# A minibinder against Anolis RecQ mediated genome instability 2

The starting design is a 72-residue helical minibinder, set against RecQ mediated genome instability 2 from Anolis. All structures here are computed, and all binding effects are predicted from those modelled interfaces rather than measured.

Target sequence: MAQGAPRPSPSSSTSPPPVKVLASQLRRCCRRDPVDGWLLDRAEFGRRALAVPVVWMQGKVLSVEAGPGGGAVRLRDGSGCFVAEGAGGVPKGRPCLHAGKYVMVLGLVRSCGPGEPTLRALKLTDLSGNPLNEASWEAEVEELHRRVLP

Starting binder: NISDEELKAEIRKLAEEQIEELGIKNIRYYKYFIYSGVMTELKIAGLVKSEEDYEKAKKLFEEVIEELEKEQ

Backbone model:
Amino acid sequence: MAQGAPRPSPSSSTSPPPVKVLASQLRRCCRRDPVDGWLLDRAEFGRRALAVPVVWMQGKVLSVEAGPGGGAVRLRDGSGCFVAEGAGGVPKGRPCLHAGKYVMVLGLVRSCGPGEPTLRALKLTDLSGNPLNEASWEAEVEELHRRVLP
Amino acid sequence: NISDEELKAEIRKLAEEQIEELGIKNIRYYKYFIYSGVMTELKIAGLVKSEEDYEKAKKLFEEVIEELEKEQ
């Protein structure tokens, strides 16, 4: 039994949507006490800190490590590196598991720093077929935090 | 070559699919996530390949979301 079933929880329609972040932003998150969770500092955008339990990240695959529980994939965006754990176990994720692919990762934040931020992968999507995905990413993240999220 | 009307219809279809799949009840709260998913699918499908395509799709998406919000 490699993985347990997720526990029943409140409807996902009541939880916050995944937040687009760069690796450097996630690396600067802090853990909030007493409620476990990660709080993204957004002062550079003039915004209040934001809880980020689930994130939308994108990056180029640097390396893939096979292993029990789905292994891990190390990725790089324009700001830094991050790790997606369990990537081999994600449905339809295997086409993404090659160095050089440009990949979207939806993931649960596992750790933020001082090392490379780490996610538990929930979804992977291969974005390599259209170079606009990579070219527009940093602007998409900045627009989200500066103009869209309160 | 796809017309604006055809592109808008595809955007609406993708948005509706995402809303249904995820059980989204508050479209305004999830707007940025719906937008992100739709644009990603358009880029995968080759319907957004340039800055001009991007701006057109963004404008049409705003129209679609307003229509969907009014229908709730």

The binder lies mainly along its second helix. At one end, Tyr29, Tyr30, Tyr32 and Phe33 meet a target loop containing Pro16, Pro17 and Pro18. In the middle, Phe33 and Ser36 rest against the target's Trp56. Farther along, the binder's Ile44 reaches target Leu127, the backbones of Lys43 and Val48 hydrogen-bond to target Asn130, and Lys58 pairs with target Glu143.

Each candidate is compared with the parent sequence, the best design so far.

## 1. Binder positions 33 and 36

It is through arginine in place of Phe33 and methionine in place of Ser36 that the binder is modified, and its predicted affinity falls sharply. Phe33 lay against the target's Pro18 and Trp56, while Ser36 hydrogen-bonded to target Lys20. The candidate cannot be placed reliably. Burying a charge or crowding a small site could each be responsible.

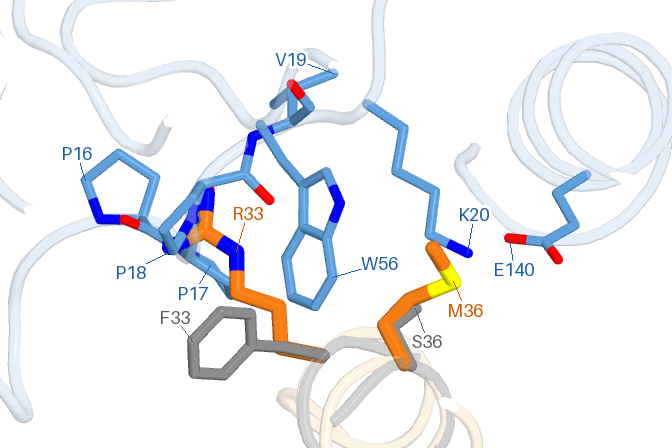
Arg33 and Met36, overlaid on the parent's pose near target Pro18, Lys20 and Trp56, with old side chains gray, new ones orange and target residues blue. In every panel, a dashed line is a polar contact in that particular model; the text follows the consensus of the predictions, so the two can differ.

## 2. Binder position 43

Swap in methionine for Lys43 and the binder ends up weaker in the prediction. Lysine lay along the target's Asn130, Leu132 and Asn133, hydrogen-bonded to Ser136 and formed a salt bridge with Glu140. Methionine cannot supply that charge, which may matter in this sequence, and the binding mode becomes uncertain.

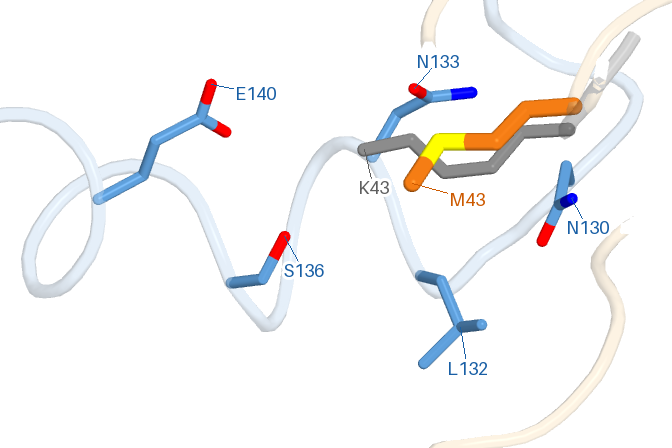
Methionine in place of Lys43, near target Asn130, Ser136 and Glu140.

## 3. Binder position 30

According to the structural model, tryptophan in place of Tyr30 increases binding. Tyrosine's hydrogen bonds to the target backbone at Ser12 and Ser15 disappear, while contact with Pro17 remains. The contacts alone do not explain the gain, though a broader aromatic face may suit proline. Trp30 is carried forward.

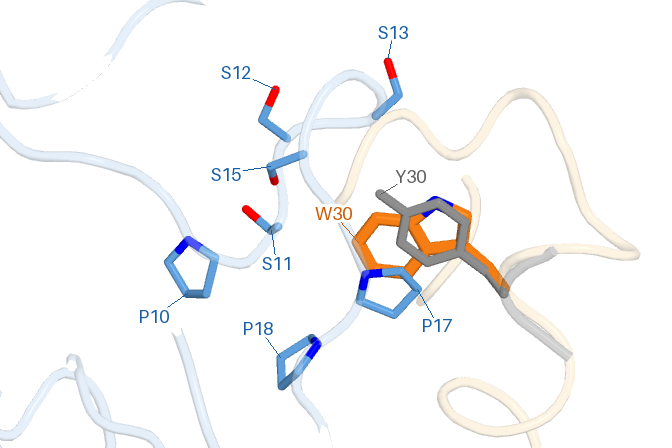
Tryptophan in place of Tyr30, near target Ser12, Ser15 and Pro17.

## 4. Binder positions 32 and 33

With serine in place of Tyr32 and glutamate in place of Phe33, the modelled binder appears to bind far less tightly. Tyr32 touched the target's Pro17, Leu144 and Leu149 and hydrogen-bonded to the loop backbone; Phe33 covered Pro18 and Trp56. No dependable arrangement emerges, plausibly because polar side chains now face a nonpolar surface. The substitutions' separate effects are unknown.

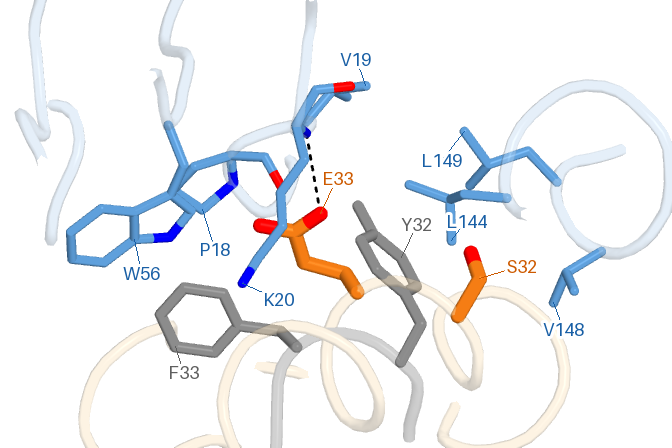
Ser32 and Glu33, near target Pro18, Trp56, Leu144 and Leu149.

## 5. Binder position 35

Arginine in place of Tyr35 in the binder: likely a better binder than the parent, by prediction. Tyrosine had no consistent partner, and arginine only grazes the target's Glu143 and Val148. A positive charge near the glutamate may help. Arg35 joins the parent sequence.

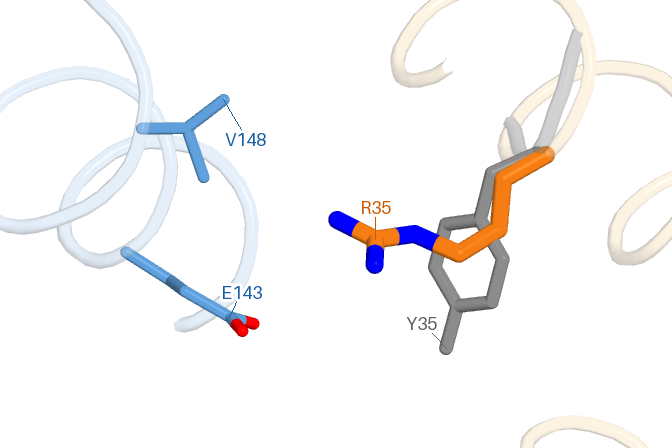
Arginine in place of Tyr35, near target Glu143 and Val148.

## 6. Binder position 30

Think of tyrosine in place of Trp30 as a predicted downgrade. In this parent, tryptophan spreads across the target's Ser11, Pro16, Pro17 and Pro18. Tyrosine touches Ser13 and Pro17 and restores backbone hydrogen bonds, while the binder's Arg35 gains a salt bridge to target Glu143. Broad coverage of the prolines seems to outweigh these polar gains.

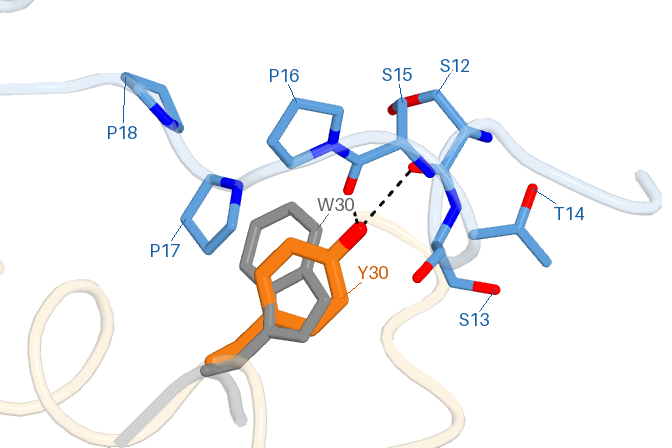
Tyrosine in place of Trp30, beside the target loop from Ser12 to Pro18.

## 7. Binder position 36

It is through asparagine in place of Ser36 that the binder changes, and its computed affinity drops steeply. Serine sat against the target's Trp56 and hydrogen-bonded to Lys20. Asparagine can also accept hydrogen bonds, yet the candidate finds no credible seat, suggesting that space here is tight.

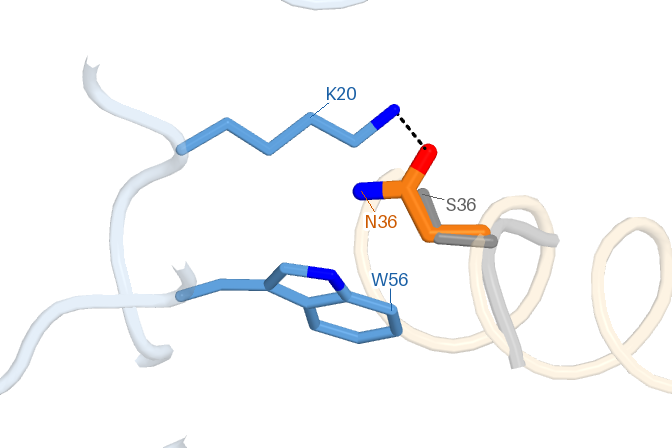
Asparagine in place of Ser36, near target Lys20 and Trp56.

## 8. Binder position 33

Swap in serine for Phe33 and the binder is predicted to end up much weaker. The ring occupied a hydrophobic patch formed by the target's Pro18, Trp56 and Leu106. Serine is presumably too small and polar to fill it, and the binder's placement is unresolved.

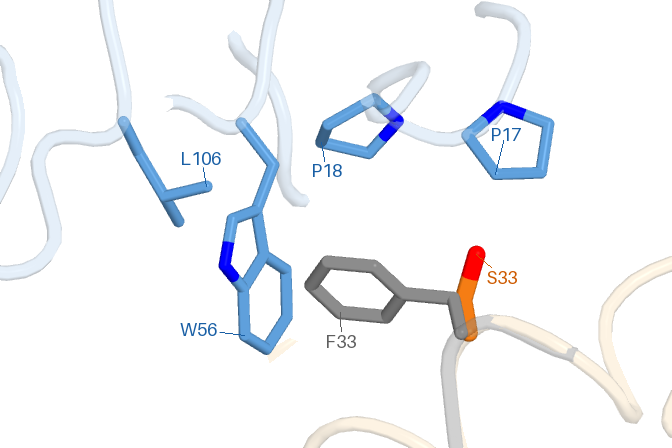
Serine in place of Phe33, overlaid on the parent's pose near target Pro18, Trp56 and Leu106.

## 9. Binder position 30

According to the structural model, threonine in place of Trp30 greatly decreases binding. Threonine keeps no lasting hold on the target loop that tryptophan covered, probably for lack of reach. The binder's Phe33 also trades contact with target Leu106 for Pro17.

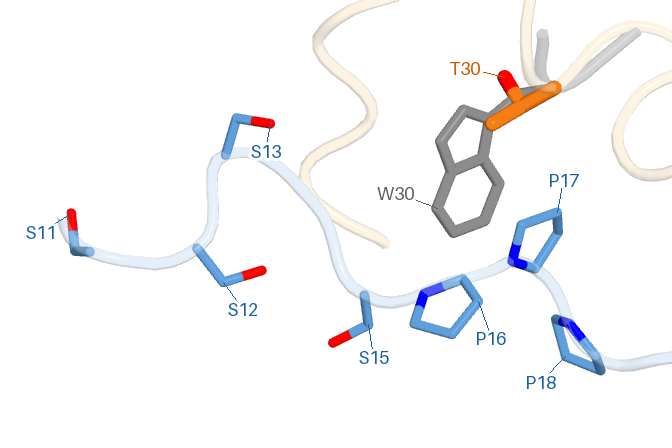
Threonine in place of Trp30, near target Ser11, Pro16, Pro17 and Pro18.

## 10. Binder position 50

With leucine in place of Ser50, the binder appears in the model to bind less tightly. Either side chain at this loop position merely brushes the target's Leu132. The binder's distant Trp30 loses contact with target Pro18, but nothing local explains the decline.

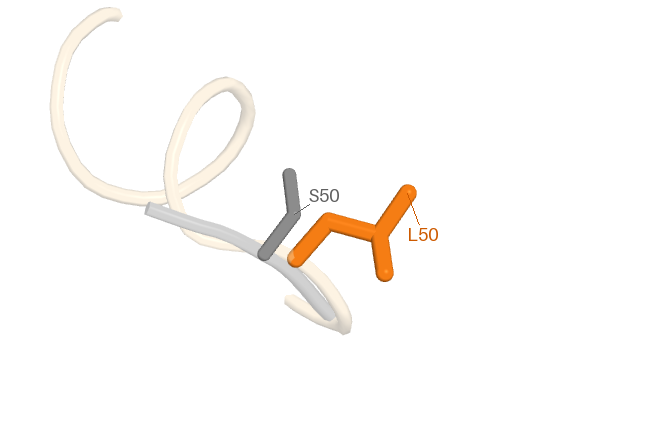
Leucine in place of Ser50, with no target residue close enough to be drawn.

## 11. Binder position 40

Asparagine in place of Thr40 in the binder: likely a far poorer binder, as computed. Threonine lightly touched the target's Trp56 and Leu127, whereas asparagine rests on Leu127 alone. A polar amide may suit these nonpolar neighbours badly, although the contacts hardly account for so large a loss.

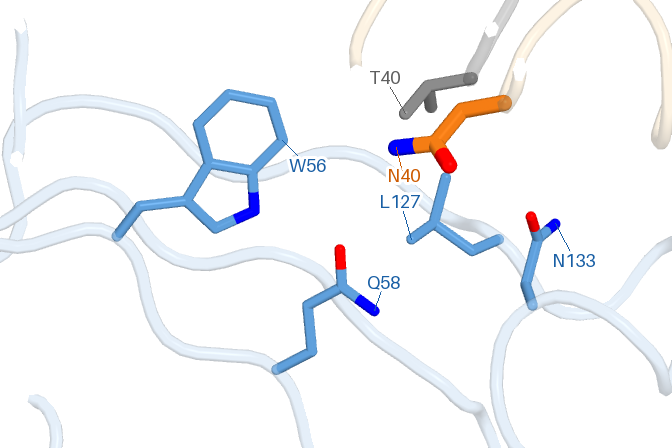
Asparagine in place of Thr40, near target Trp56 and Leu127.

## 12. Binder position 33

Think of isoleucine in place of Phe33 as a major downgrade to predicted binding. The ring's fit against the target's Pro18, Trp56 and Leu106 gives way to an uncertain placement. Since isoleucine is also hydrophobic, the patch probably needs phenylalanine's size or flat shape as well.

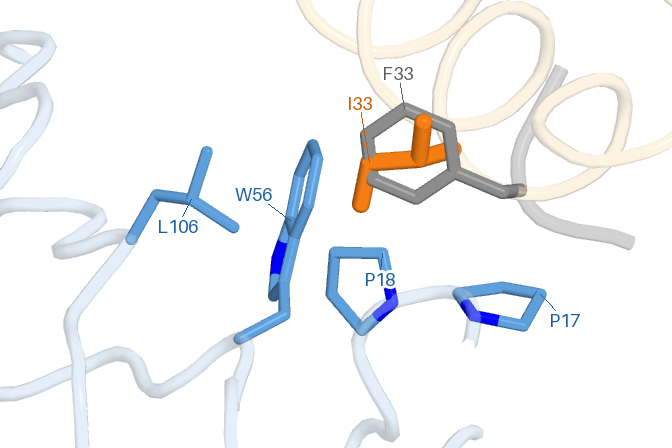
Isoleucine in place of Phe33, near target Pro18, Trp56 and Leu106.

## 13. Binder positions 43 and 54

It is through methionine in place of both Lys43 and Tyr54 that the binder is modified, and its predicted affinity rises. Met43 keeps lysine's contacts with the target's Asn130, Leu132 and Asn133 but loses the Glu140 salt bridge. On the third helix, where Tyr54 had no regular partner, Met54 lies against target Leu132, Ser136 and Glu140.

The binder shifts: its Lys58 now pairs with target Glu140 and its Arg35 with Glu143, while Phe33 leaves Leu106. Met43 alone fared worse in candidate 2, so these new contacts may compensate for the missing lysine, but Met54 is never tested alone. Both substitutions are kept.

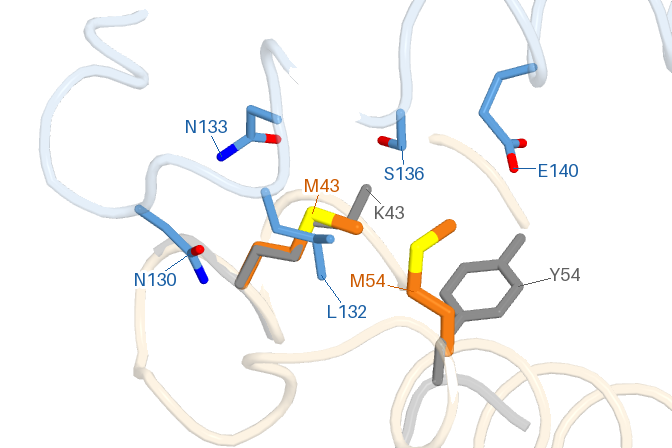
Met43 and Met54, near target Asn130, Leu132, Ser136 and Glu140.

## 14. Binder positions 30 and 32

Swap in phenylalanine for Trp30 and aspartate for Tyr32, and the binder ends up far weaker by prediction. Phe30 still meets the target's Pro17. Asp32 retains Leu144 but gives up Leu149, Pro17 and the backbone hydrogen bonds. The binder moves, and its Arg35 salt bridge breaks. A carboxylate beside leucine is a plausible cause, though the smaller ring at position 30 may contribute.

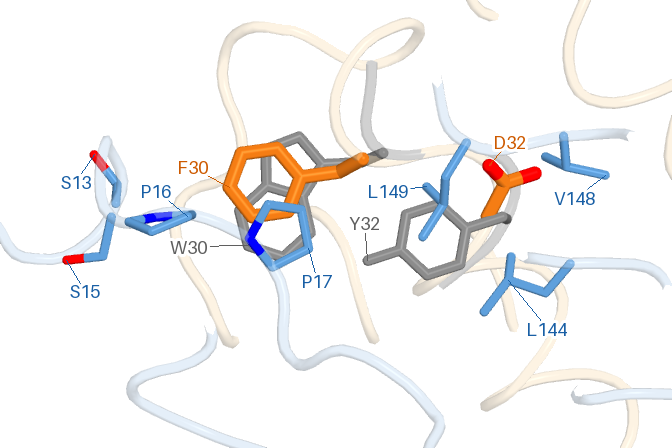
Phe30 and Asp32, near target Pro17, Leu144 and Leu149.

## 15. Binder position 32

According to the structural model, histidine in place of Tyr32 increases binding. Histidine stays against the target's Leu144 and Leu149, without tyrosine's Pro17 contact or hydrogen bonds to the Pro17 and Pro18 backbone. Those bonds seem dispensable, but the contacts do not reveal why the smaller ring does better. His32 is carried forward.

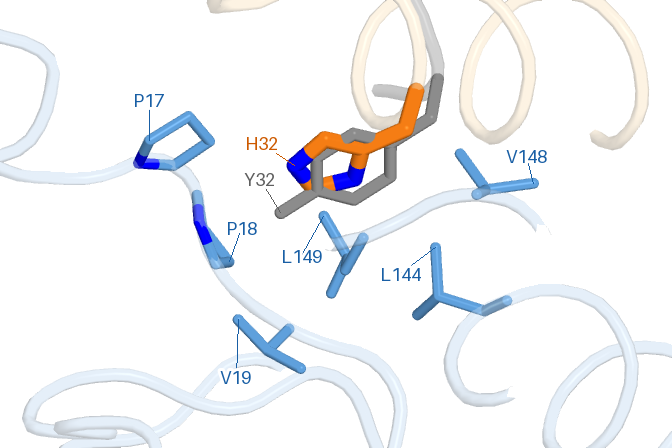
Histidine in place of Tyr32, near target Pro17, Leu144 and Leu149.

## 16. Binder positions 27 and 29

With leucine in place of Ile27 and glutamate in place of Tyr29, the modelled binder appears to bind about as tightly as before. Position 27 remains off the interface, and Glu29 touches the target's Pro17 as tyrosine did. The binder's Trp30 and Phe33 regain target Pro18 and Leu106, respectively, without evident benefit. The parent sequence stands.

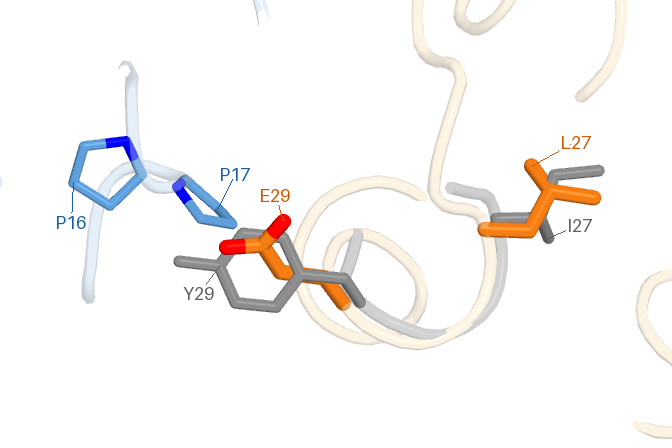
Leu27 and Glu29, with target Pro16 and Pro17.

## The resulting design and what the target favors

Candidate 15 is the best overall, carrying Trp30, His32, Arg35, Met43 and Met54. It is predicted to bind far better than the starting design, with a confidently modelled interface.

Final binder: NISDEELKAEIRKLAEEQIEELGIKNIRYWKHFIRSGVMTELMIAGLVKSEEDMEKAKKLFEEVIEELEKEQ

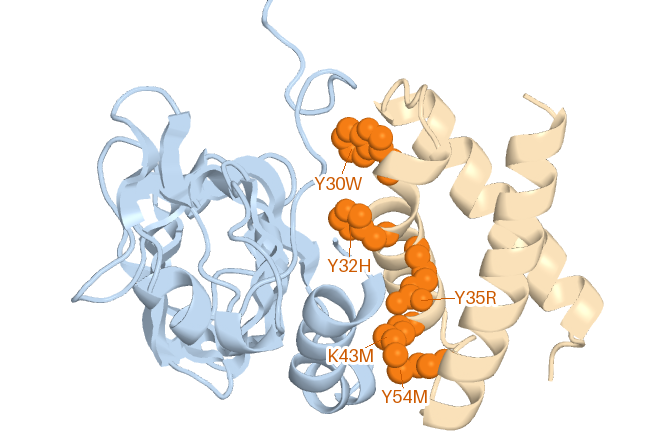
The final complex, with the target pale blue, the binder pale orange and side chains that differ from the start as orange spheres.

The predictions favor an aromatic cluster on the binder's second helix: broad Trp30 over the target's prolines, Phe33 between that loop and Trp56, and a ring at position 32, preferably histidine, against target Leu144 and Leu149. Near the target's Trp56, they favor compact Ser36, which also bonds to target Lys20, and Thr40.

At the other end, they favor Met43 and Met54 together around the target's Leu132, with Arg35 and Lys58 supplying positive charge to its Glu140 and Glu143. Binder positions 27 and 29 seem more tolerant.

The predictions argue against nonaromatic residues at binder positions 30 and 33, asparagine at 36 or 40, leucine at 50, and Met43 without Met54. Serine or aspartate at 32 is also suspect, though each is seen only alongside another substitution.